# Exploring substitutions in a nanobody against a bacterial PIN domain protein

The target is a bacterial PIN domain-containing protein: MSRVLLDTHLLLWWLKDDPRLPPSLVTELQTDQHDVLISQASLWEMAIKVNLGRLSVDLKVLEQRVPDEGFQWLPISNEHLLEVAQLEPIEGHRDPFDRLLVAQCRVEPLLLFTCDRALQAYGACVRLIT

The starting nanobody, numbered sequentially along its chain, is: EVQLLESGGGEVQPGGSLRLSCAASGFDLSRSAVSWYRQAPGKQREWVSTIFSRRKSQYAESVKGRFTISRDNAKNTLYLQMSSLRAEDTAVYYCAKNKHLLTPNPPELNSWGQGTLVTVKP

Modelled complex:
């Protein structure tokens, strides 16, 4: 059973049954192939966006739905934060939340599922979802 | 159009068992949080059990160990297996679907079935 981390967009799409979520991924995540984790970094990112009016989500509901769906919360550790300092810079991609997700996947280890093509530059720990 | 149709209710002796069914159409049951609720005469509708899209299940304390929620994705059907039934389980049982997993509480925005009556004889 592989351990995977969903990025923030994939989590939101999953919880809203968003049609942008590829059907093959839905099938994959519904089978018992993966231990699926969600980072506190994603919760933090969403909290900022909600406060700024850029995201309309009831975060208390979301907090409960993560374990309800059998996903596990992944706390942020000092080891995760120190790993961010070791990441290669990527021109034009400076999202601190995405960089922290990659760092967490290198440390744990986990496989990061993302639709963001720029993150492929971080190597084998990133799986692009198309 | 979302439709939910409960069946399987009836009369049963104390300690008996029943299996309720909820046939769903107009949506994929596996991609929703779906629940059973019940309403006894003169009481408010109360939550019984929920199954989430990855099959994790939750139960009200009053029914834990006696009731089991499940679903059959091929038939798009939700079930409630009830055992060790008691007089206080007498109620109309409803299945309900949240709009999506992020639907807020309370669940007034749910889609509801018409209900099926379970009577546990005194």
């Amino acid at each position: 059973m592989s351990r995977v981390l969903l990025d923030t967009h994939l989590l939101l799409w999953w919880l809203k049954d968003d049609p942008r979520l590829p059907p093959s991924l839905v099938t994959e995540l519904q089978t018992d192939q993966h231990d699926v984790l969600i980072s506190q970094a994603s919760l933090w990112e969403m909290a900022i966006k909600v406060n700024l009016g850029r995201l309309s989500v009831d975060l208390k509901v979301l907090e409960q739905r993560v374990p309800d769906e059998g996903f596990q919360w992944l706390p942020i550790s000092n080891e995760h934060l120190l790993e961010v300092a070791q990441l290669e810079p990527i021109e034009g991609h400076r999202d601190p939340f995405d960089r922290l997700l990659v760092a967490q996947c290198r440390v744990e280890p986990l496989l990061l599922f993302t639709c963001d093509r720029a993150l492929q530059a971080y190597g084998a720990c990133v799986r692009l979802i198309t | 159009e979302v439709q939910l149709l409960e069946s399987g209710g009836g009369e049963v002796q104390p300690g008996g068992s029943l299996r309720l069914s909820c046939a769903a159409s107009g949506f994929d049951l596996s991609r929703s949080a779906v629940s059973w609720y019940r309403q006894a005469p003169g009481k408010q509708r109360e939550w019984v059990s929920t199954i989430f899209s990855r099959r994790k299940s939750q139960y009200a304390e009053s029914v834990k160990g006696r009731f089991t929620i499940s679903r059959d994705n091929a038939k798009n059907t939700l079930y409630l297996q009830m055992s060790s039934l008691r007089a206080e389980d007498t109620a109309v049982y409803y299945c309900a679907k949240n709009k999506h997993l992020l639907t807020p509480n309370p669940p007034e925005l749910n889609s509801w079935g018409q209900g099926t009556l379970v009577t546990v004889k005194p």

All structures and effects described here come from computation, not from experiment.

## Variant 1

Should L to V at position 101 be adopted, the target is predicted to be held far more weakly. The binder's L101, in CDR3, rests against target L15 and E69, while its backbone hydrogen bonds to target L15 and R65. With valine, no reliable binding arrangement emerges. Valine is shorter and branches next to the backbone, so it may spoil both the packing and the bonding geometry. Leucine stays.

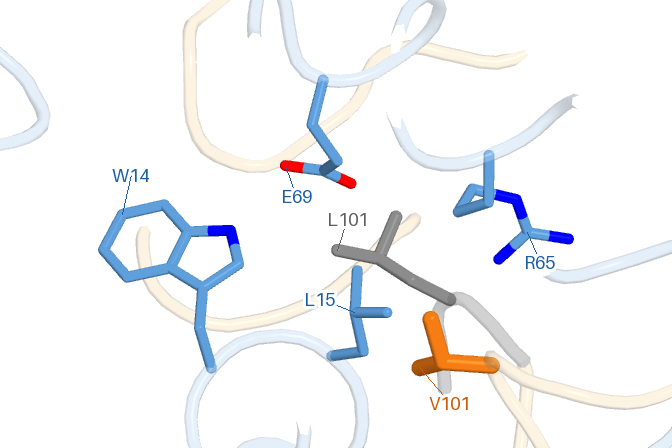
L to V at position 101, with the old side chain in gray, the new one in orange, and target W14, L15, R65 and E69 in blue. These views use one predicted model apiece and draw its polar contacts as dashes; the description keeps to bonds found in a majority of the models.

## Variant 2

R to H at position 31, within the binder's CDR1, is predicted to disfavor binding. R31 forms a salt bridge with target D17, lies against target W14 and hydrogen bonds to that residue's backbone. Histidine touches only target V26, probably because it is too short and too seldom charged to take over those polar contacts. The substitution is dropped.

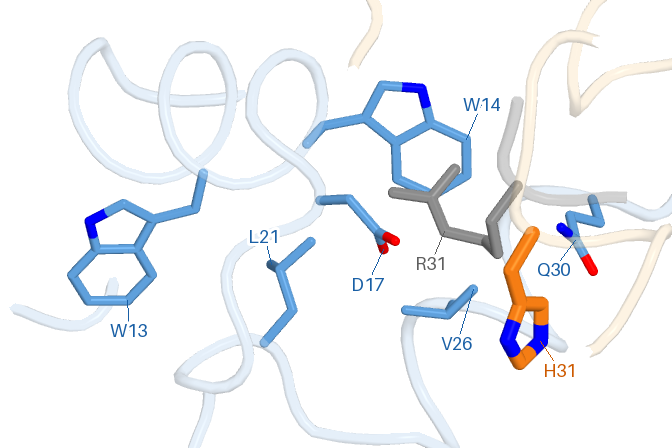
R to H at position 31, shown with target W14, D17 and V26.

## Variant 3

The binder is modified through L to F at position 102, and its predicted affinity falls. In CDR3, L102 nestles against target L15, K16 and L62. Phenylalanine keeps the first two but trades L62 for target L12 and V57. Contacts shift elsewhere too: some appear in CDR2, but binder L101 loses its backbone hydrogen bond to target L15, and binder H100 leaves target K16. The larger ring seems to fit only by displacing its neighbors, and leucine is retained.

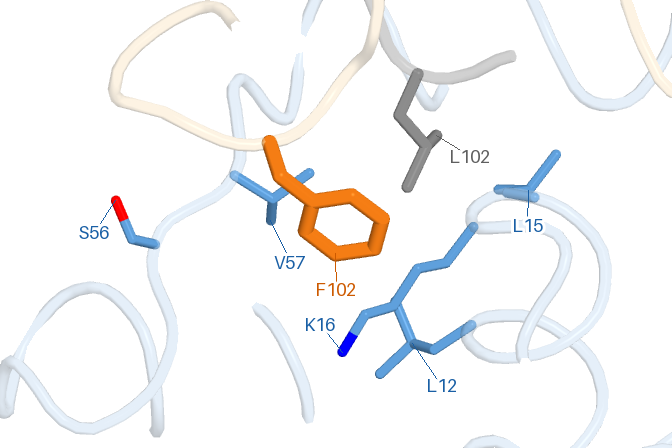
L to F at position 102, with the old binder overlaid on the new pose beside target L12, L15, K16 and V57.

## Variant 4

The variant with F to H at position 52 is predicted to bind far worse. The binder's F52, in CDR2, lies against target R65 and D68, whose side chains offer carbon surface as well as charge. A smaller, more polar ring may cover that surface poorly, although the modelled complex is too uncertain to show this. Phenylalanine stays.

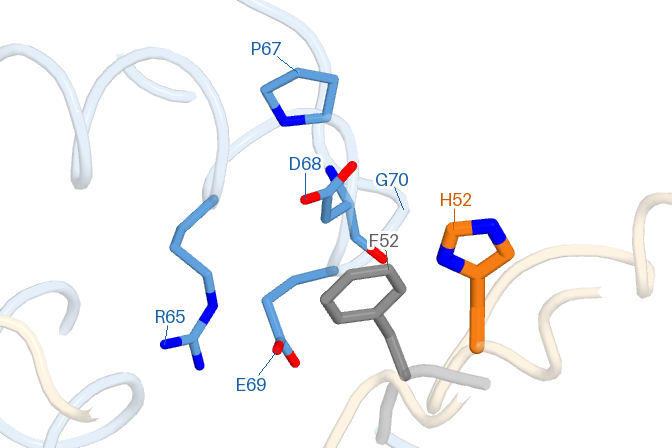
F to H at position 52, near target R65, D68 and E69.

## Variant 5

The predicted verdict on S to D at position 53 is much weaker binding. The binder's S53, in CDR2, hydrogen bonds to target E69 through both side chain and backbone. With aspartate, the binder cannot be placed reliably. A negative charge beside the acidic E69 is a likely cause, and the starting design remains the best so far.

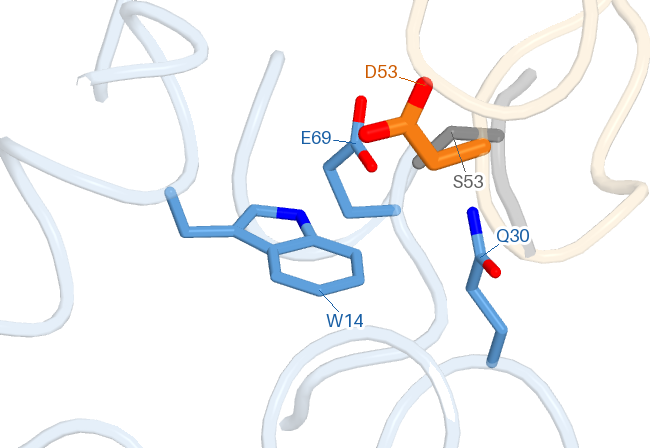
S to D at position 53, beside target W14, Q30 and E69.

## Variant 6

Should F to R at position 52 and L to Y at position 101 be adopted together, the target is expected to be held far more weakly. Binder F52 ordinarily meets target R65 and D68, and binder L101 meets target L15 and E69. Replacing these nonpolar side chains with a charged one and a bulky aromatic one yields no trustworthy complex. Either substitution could be responsible, and neither is kept.

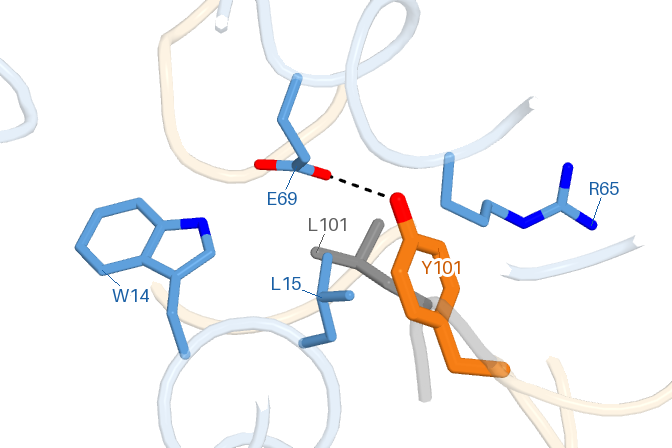
L to Y at position 101, near target W14, L15, R65 and E69.

## Variant 7

S to K at position 53, within CDR2, is predicted to favor binding. Serine's side-chain bond to target E69 is gone, but lysine forms a salt bridge with target D17, lies along target W14 and hydrogen bonds to the W14 backbone. Its own backbone bonds to target Q30 and E69. Binder R31 gives up D17, so the salt bridge effectively changes hands.

A long, positive side chain appears to suit this acidic neighborhood, which would also explain the result with aspartate. This variant becomes the best design so far, and K53 is carried forward.

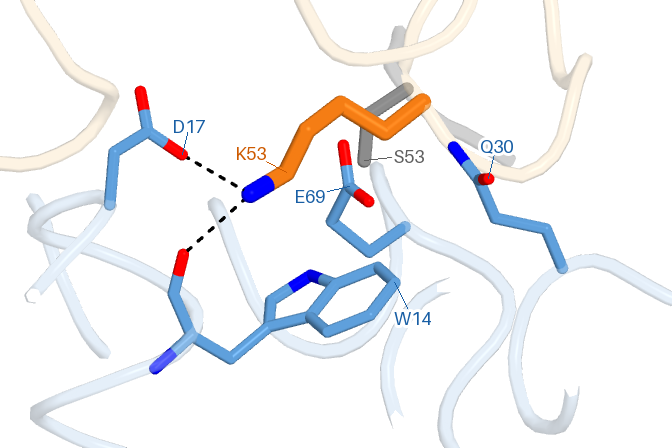
S to K at position 53, among target W14, D17, Q30 and E69.

## Variant 8

The binder is next modified through K to N at position 99, and its predicted affinity falls. K99, in CDR3, only grazes target D17, and asparagine makes no lasting contact. Nearby, binder H100 loses target K16, and binder L101 loses its backbone bond to target L15, while the loop gains contacts with target D58. The effect is probably indirect, through the way CDR3 sits. Lysine is retained.

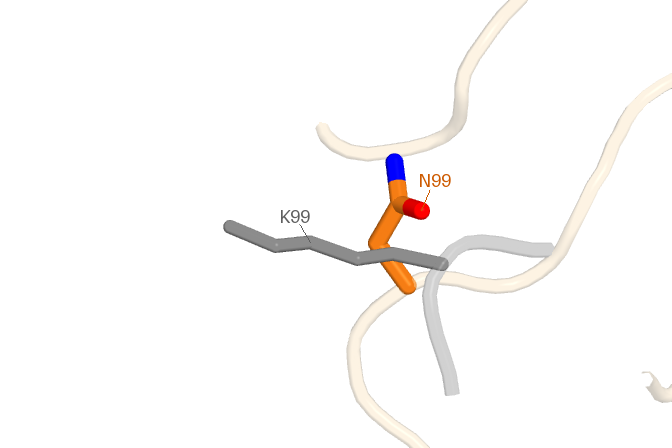
K to N at position 99, with no target residue near enough to be drawn.

## Variant 9

The variant with R to H at position 54 is predicted to bind far worse. The binder's R54, in CDR2, stretches across target W14, V36, E69 and F71 and hydrogen bonds to the backbones of target L29 and E69. Histidine gives no dependable model of the complex, plausibly because its short ring cannot span this site. Arginine stays.

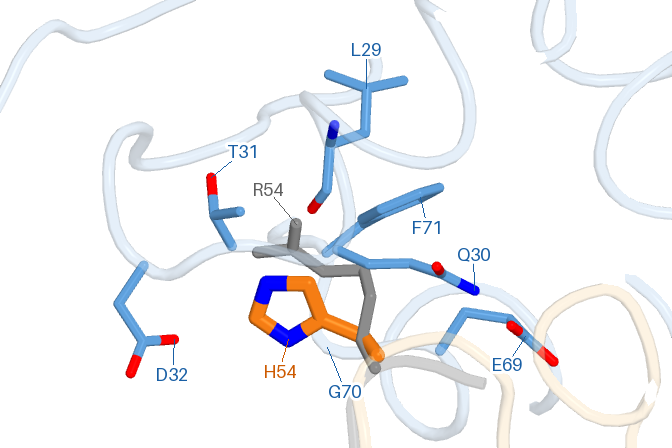
R to H at position 54, near target L29, Q30, E69 and F71.

## Variant 10

For S to L at position 30 with R to Y at position 31, the predicted verdict is weaker binding. In CDR1, leucine preserves serine's backbone hydrogen bond to target Q30 and adds packing against it. Tyrosine touches target V26, just as R31 does in the best design so far. These contacts do not explain the decline, and neither substitution is carried forward.

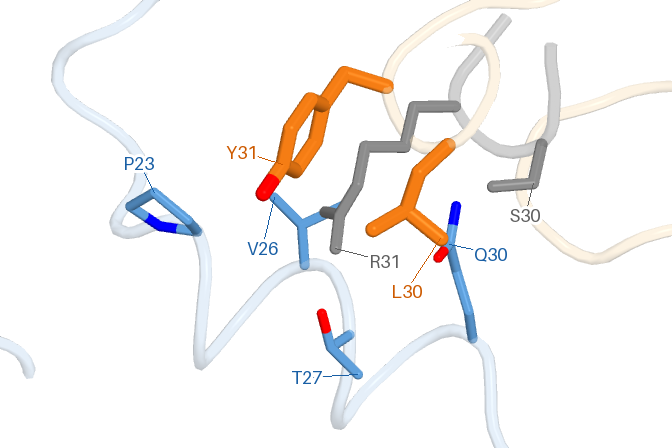
S to L at position 30 and R to Y at position 31, with target P23, V26, T27 and Q30.

## Variant 11

Should H to Q at position 100 be adopted, the target is predicted to be held far more weakly. The binder's H100, in CDR3, leans on target K16, whereas glutamine finds no stable partner. Its neighbor L101 also loses its backbone hydrogen bonds to target L15 and R65. The histidine ring may help hold the loop where those bonds can form, and new contacts in CDR1 and CDR2 apparently do not compensate. Histidine is kept.

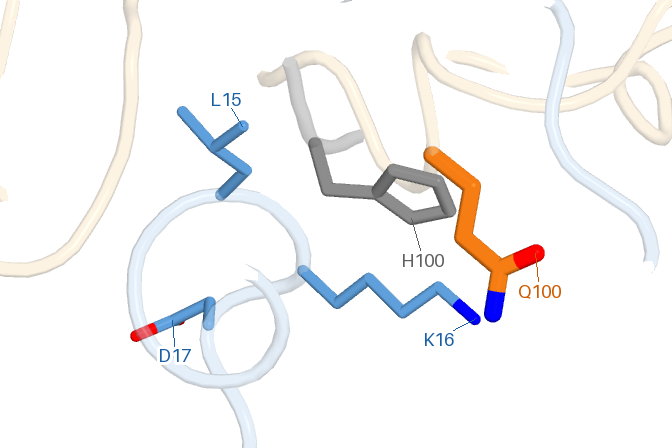
H to Q at position 100, beside target L15, K16 and D17.

## Variant 12

R to L at position 54, within CDR2, is predicted to disfavor binding. Leucine still touches target W14 and F71 and also rests against target L29 and Q30. Its side chain cannot make arginine's hydrogen bonds to the target backbone, however, and binder K53 loses its backbone bond to target E69. Nonpolar packing seems to replace only part of what arginine supplies, so R54 remains.

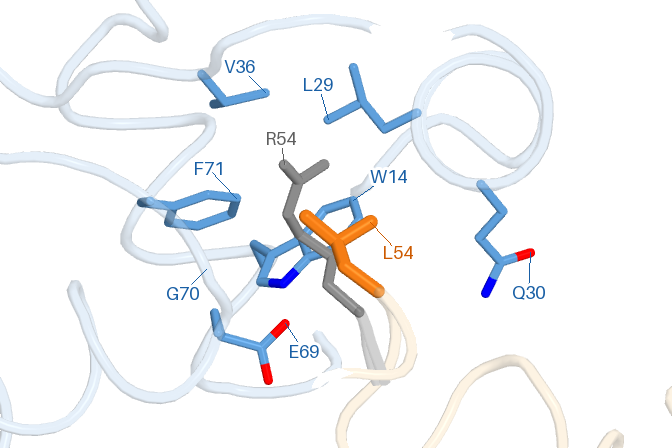
R to L at position 54, among target W14, L29, Q30 and F71.

## Variant 13

The binder is modified through S to D at position 30 and L to F at position 101, and its predicted affinity falls sharply. Aspartate keeps the CDR1 backbone bond to target Q30. Phenylalanine retains only packing against target R65, giving up leucine's contacts with target L15 and E69 and its backbone hydrogen bonds. This suggests a poor fit for the ring, but a cost from aspartate cannot be excluded. Both substitutions are dropped.

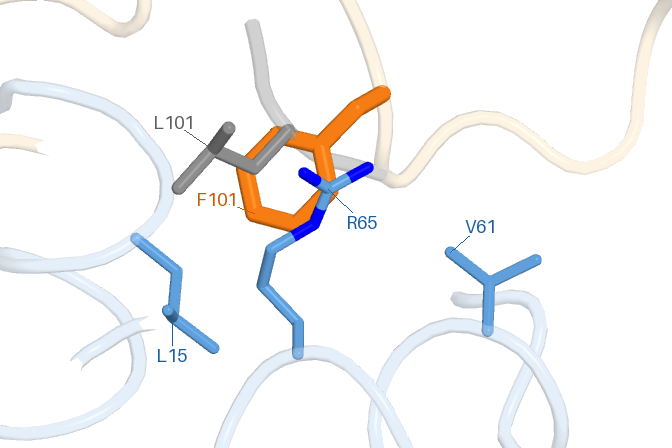
L to F at position 101, with the old binder overlaid on the new pose near target L15, V61 and R65.

## Variant 14

The variant with F to R at position 52 is predicted to bind far worse. In the best design so far, F52 sits against target D68 and E69. Arginine might seem a natural partner for these acids, yet no convincing complex forms in the model. Together with the histidine result, this suggests that the site prefers a nonpolar ring; nearby target R65 may also repel arginine. F52 stays.

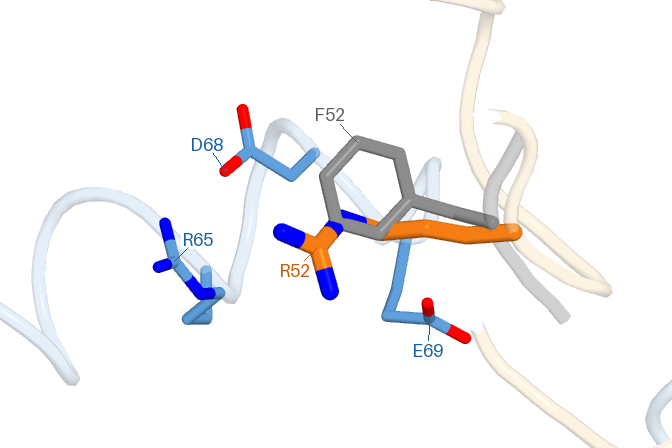
F to R at position 52, with the variant overlaid on the earlier design's pose beside target R65, D68 and E69.

## Variant 15

For S to G at position 30 with R to K at position 54, the predicted verdict is much weaker binding. Glycine maintains the backbone bond to target Q30. Lysine still bonds to the target L29 backbone and touches target E69 and F71, but loses target W14, V36 and the bond to the E69 backbone. Charge alone may not replace arginine's broad, flat tip, although glycine could also loosen CDR1. The effects cannot be separated, and neither substitution is kept.

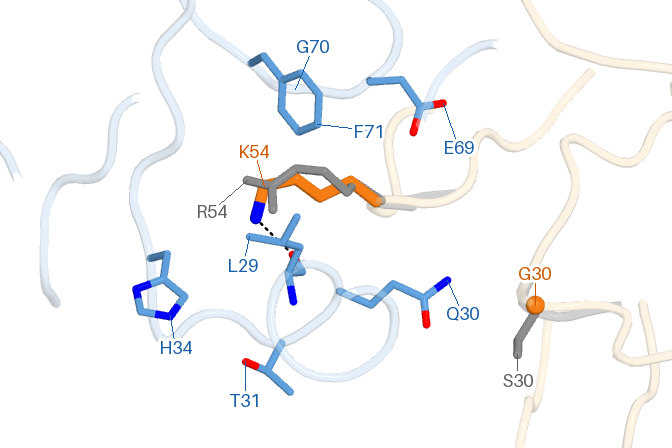
S to G at position 30 and R to K at position 54, with target L29, Q30, E69 and F71.

## Variant 16

Should K to T at position 56 and N to L at position 98 be adopted, the target is predicted to be held more tightly. In CDR2, K56 rests against target G70, whereas threonine hydrogen bonds to the backbone of target D68. Binder F52 also regains contact with target R65. Position 98, in CDR3, has no persistent target contact before or after.

Threonine's short hydroxyl-bearing side chain may suit the nearby backbone, while leucine could influence the shape of CDR3. Neither can be credited alone. Both join K53 in the best design so far.

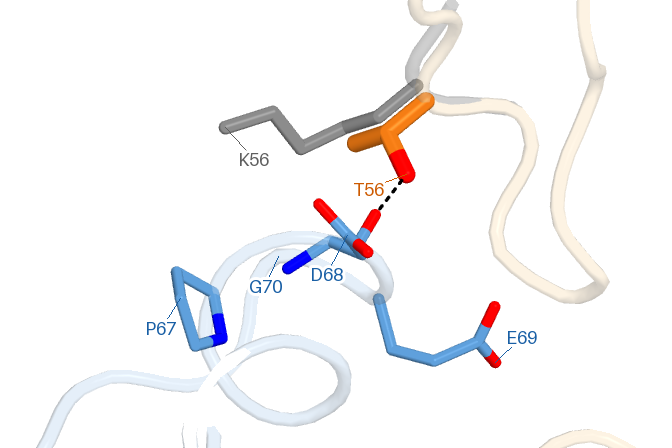
K to T at position 56, beside target P67, D68, E69 and G70.

## Variant 17

R to L at position 54, within CDR2 of this updated binder, is predicted to disfavor binding. Here arginine hydrogen bonds to the backbones of target L29, H34 and E69. Leucine fits against target W14, L29, Q30, E69 and F71, and its backbone bonds to E69, but the side-chain hydrogen bonds and the contact with target V36 disappear. As in variant 12, packing appears insufficient to replace them, and arginine is retained.

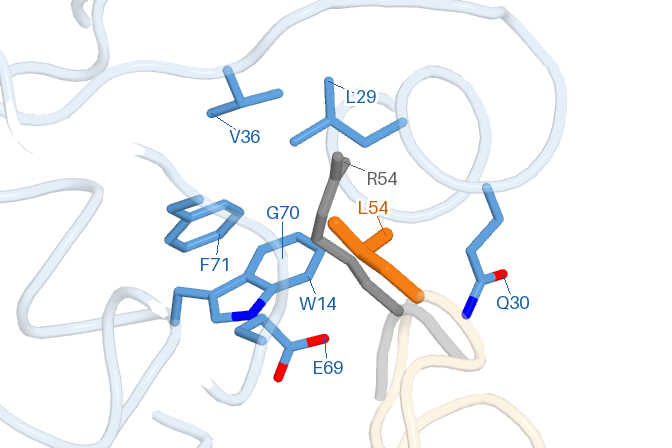
R to L at position 54, with target W14, L29, Q30, V36, E69 and F71.

## What this target wants from a binder

The best design overall is variant 16, which is predicted to bind better than the starting nanobody, with moderate confidence in its modelled interface. It carries S to K at position 53, K to T at position 56 and N to L at position 98.

Its sequence is: EVQLLESGGGEVQPGGSLRLSCAASGFDLSRSAVSWYRQAPGKQREWVSTIFKRRTSQYAESVKGRFTISRDNAKNTLYLQMSSLRAEDTAVYYCAKLKHLLTPNPPELNSWGQGTLVTVKP

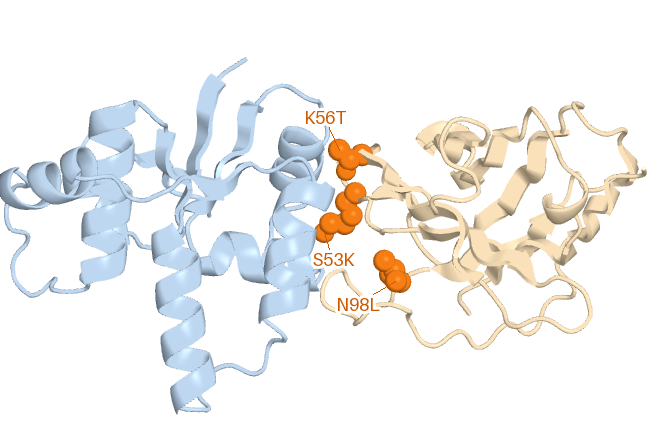
The whole final complex, with the target in pale blue, the binder in pale orange and the side chains that differ from the start as orange spheres.

The predictions favor an interface carried mainly by CDR2 and CDR3. In CDR2, they favor a nonpolar ring at position 52 against target R65 and D68, a long positive side chain at 53 reaching target W14 and D17, and arginine at 54, which combines packing with hydrogen bonds to the target backbone. Threonine at 56 and leucine at 98 are favored as a pair.

In CDR3, they favor histidine at 100 against target K16 and leucines at 101 and 102 around target L15. Lysine at 99 is preferred to asparagine despite making little direct contact. The backbone bond between binder L101 and target L15 looks worth protecting, since several variants with weaker predicted binding lose it. In CDR1, no tested alternative improves on S30 and R31, which meet target Q30 and V26.

The predictions argue against a negative charge at binder position 53, histidine or arginine at 52, and shorter replacements for arginine at 54. They also discourage glutamine at 100, valine at 101 and phenylalanine at 102. Aromatic rings at 101 look unpromising too, although they appear only alongside other substitutions.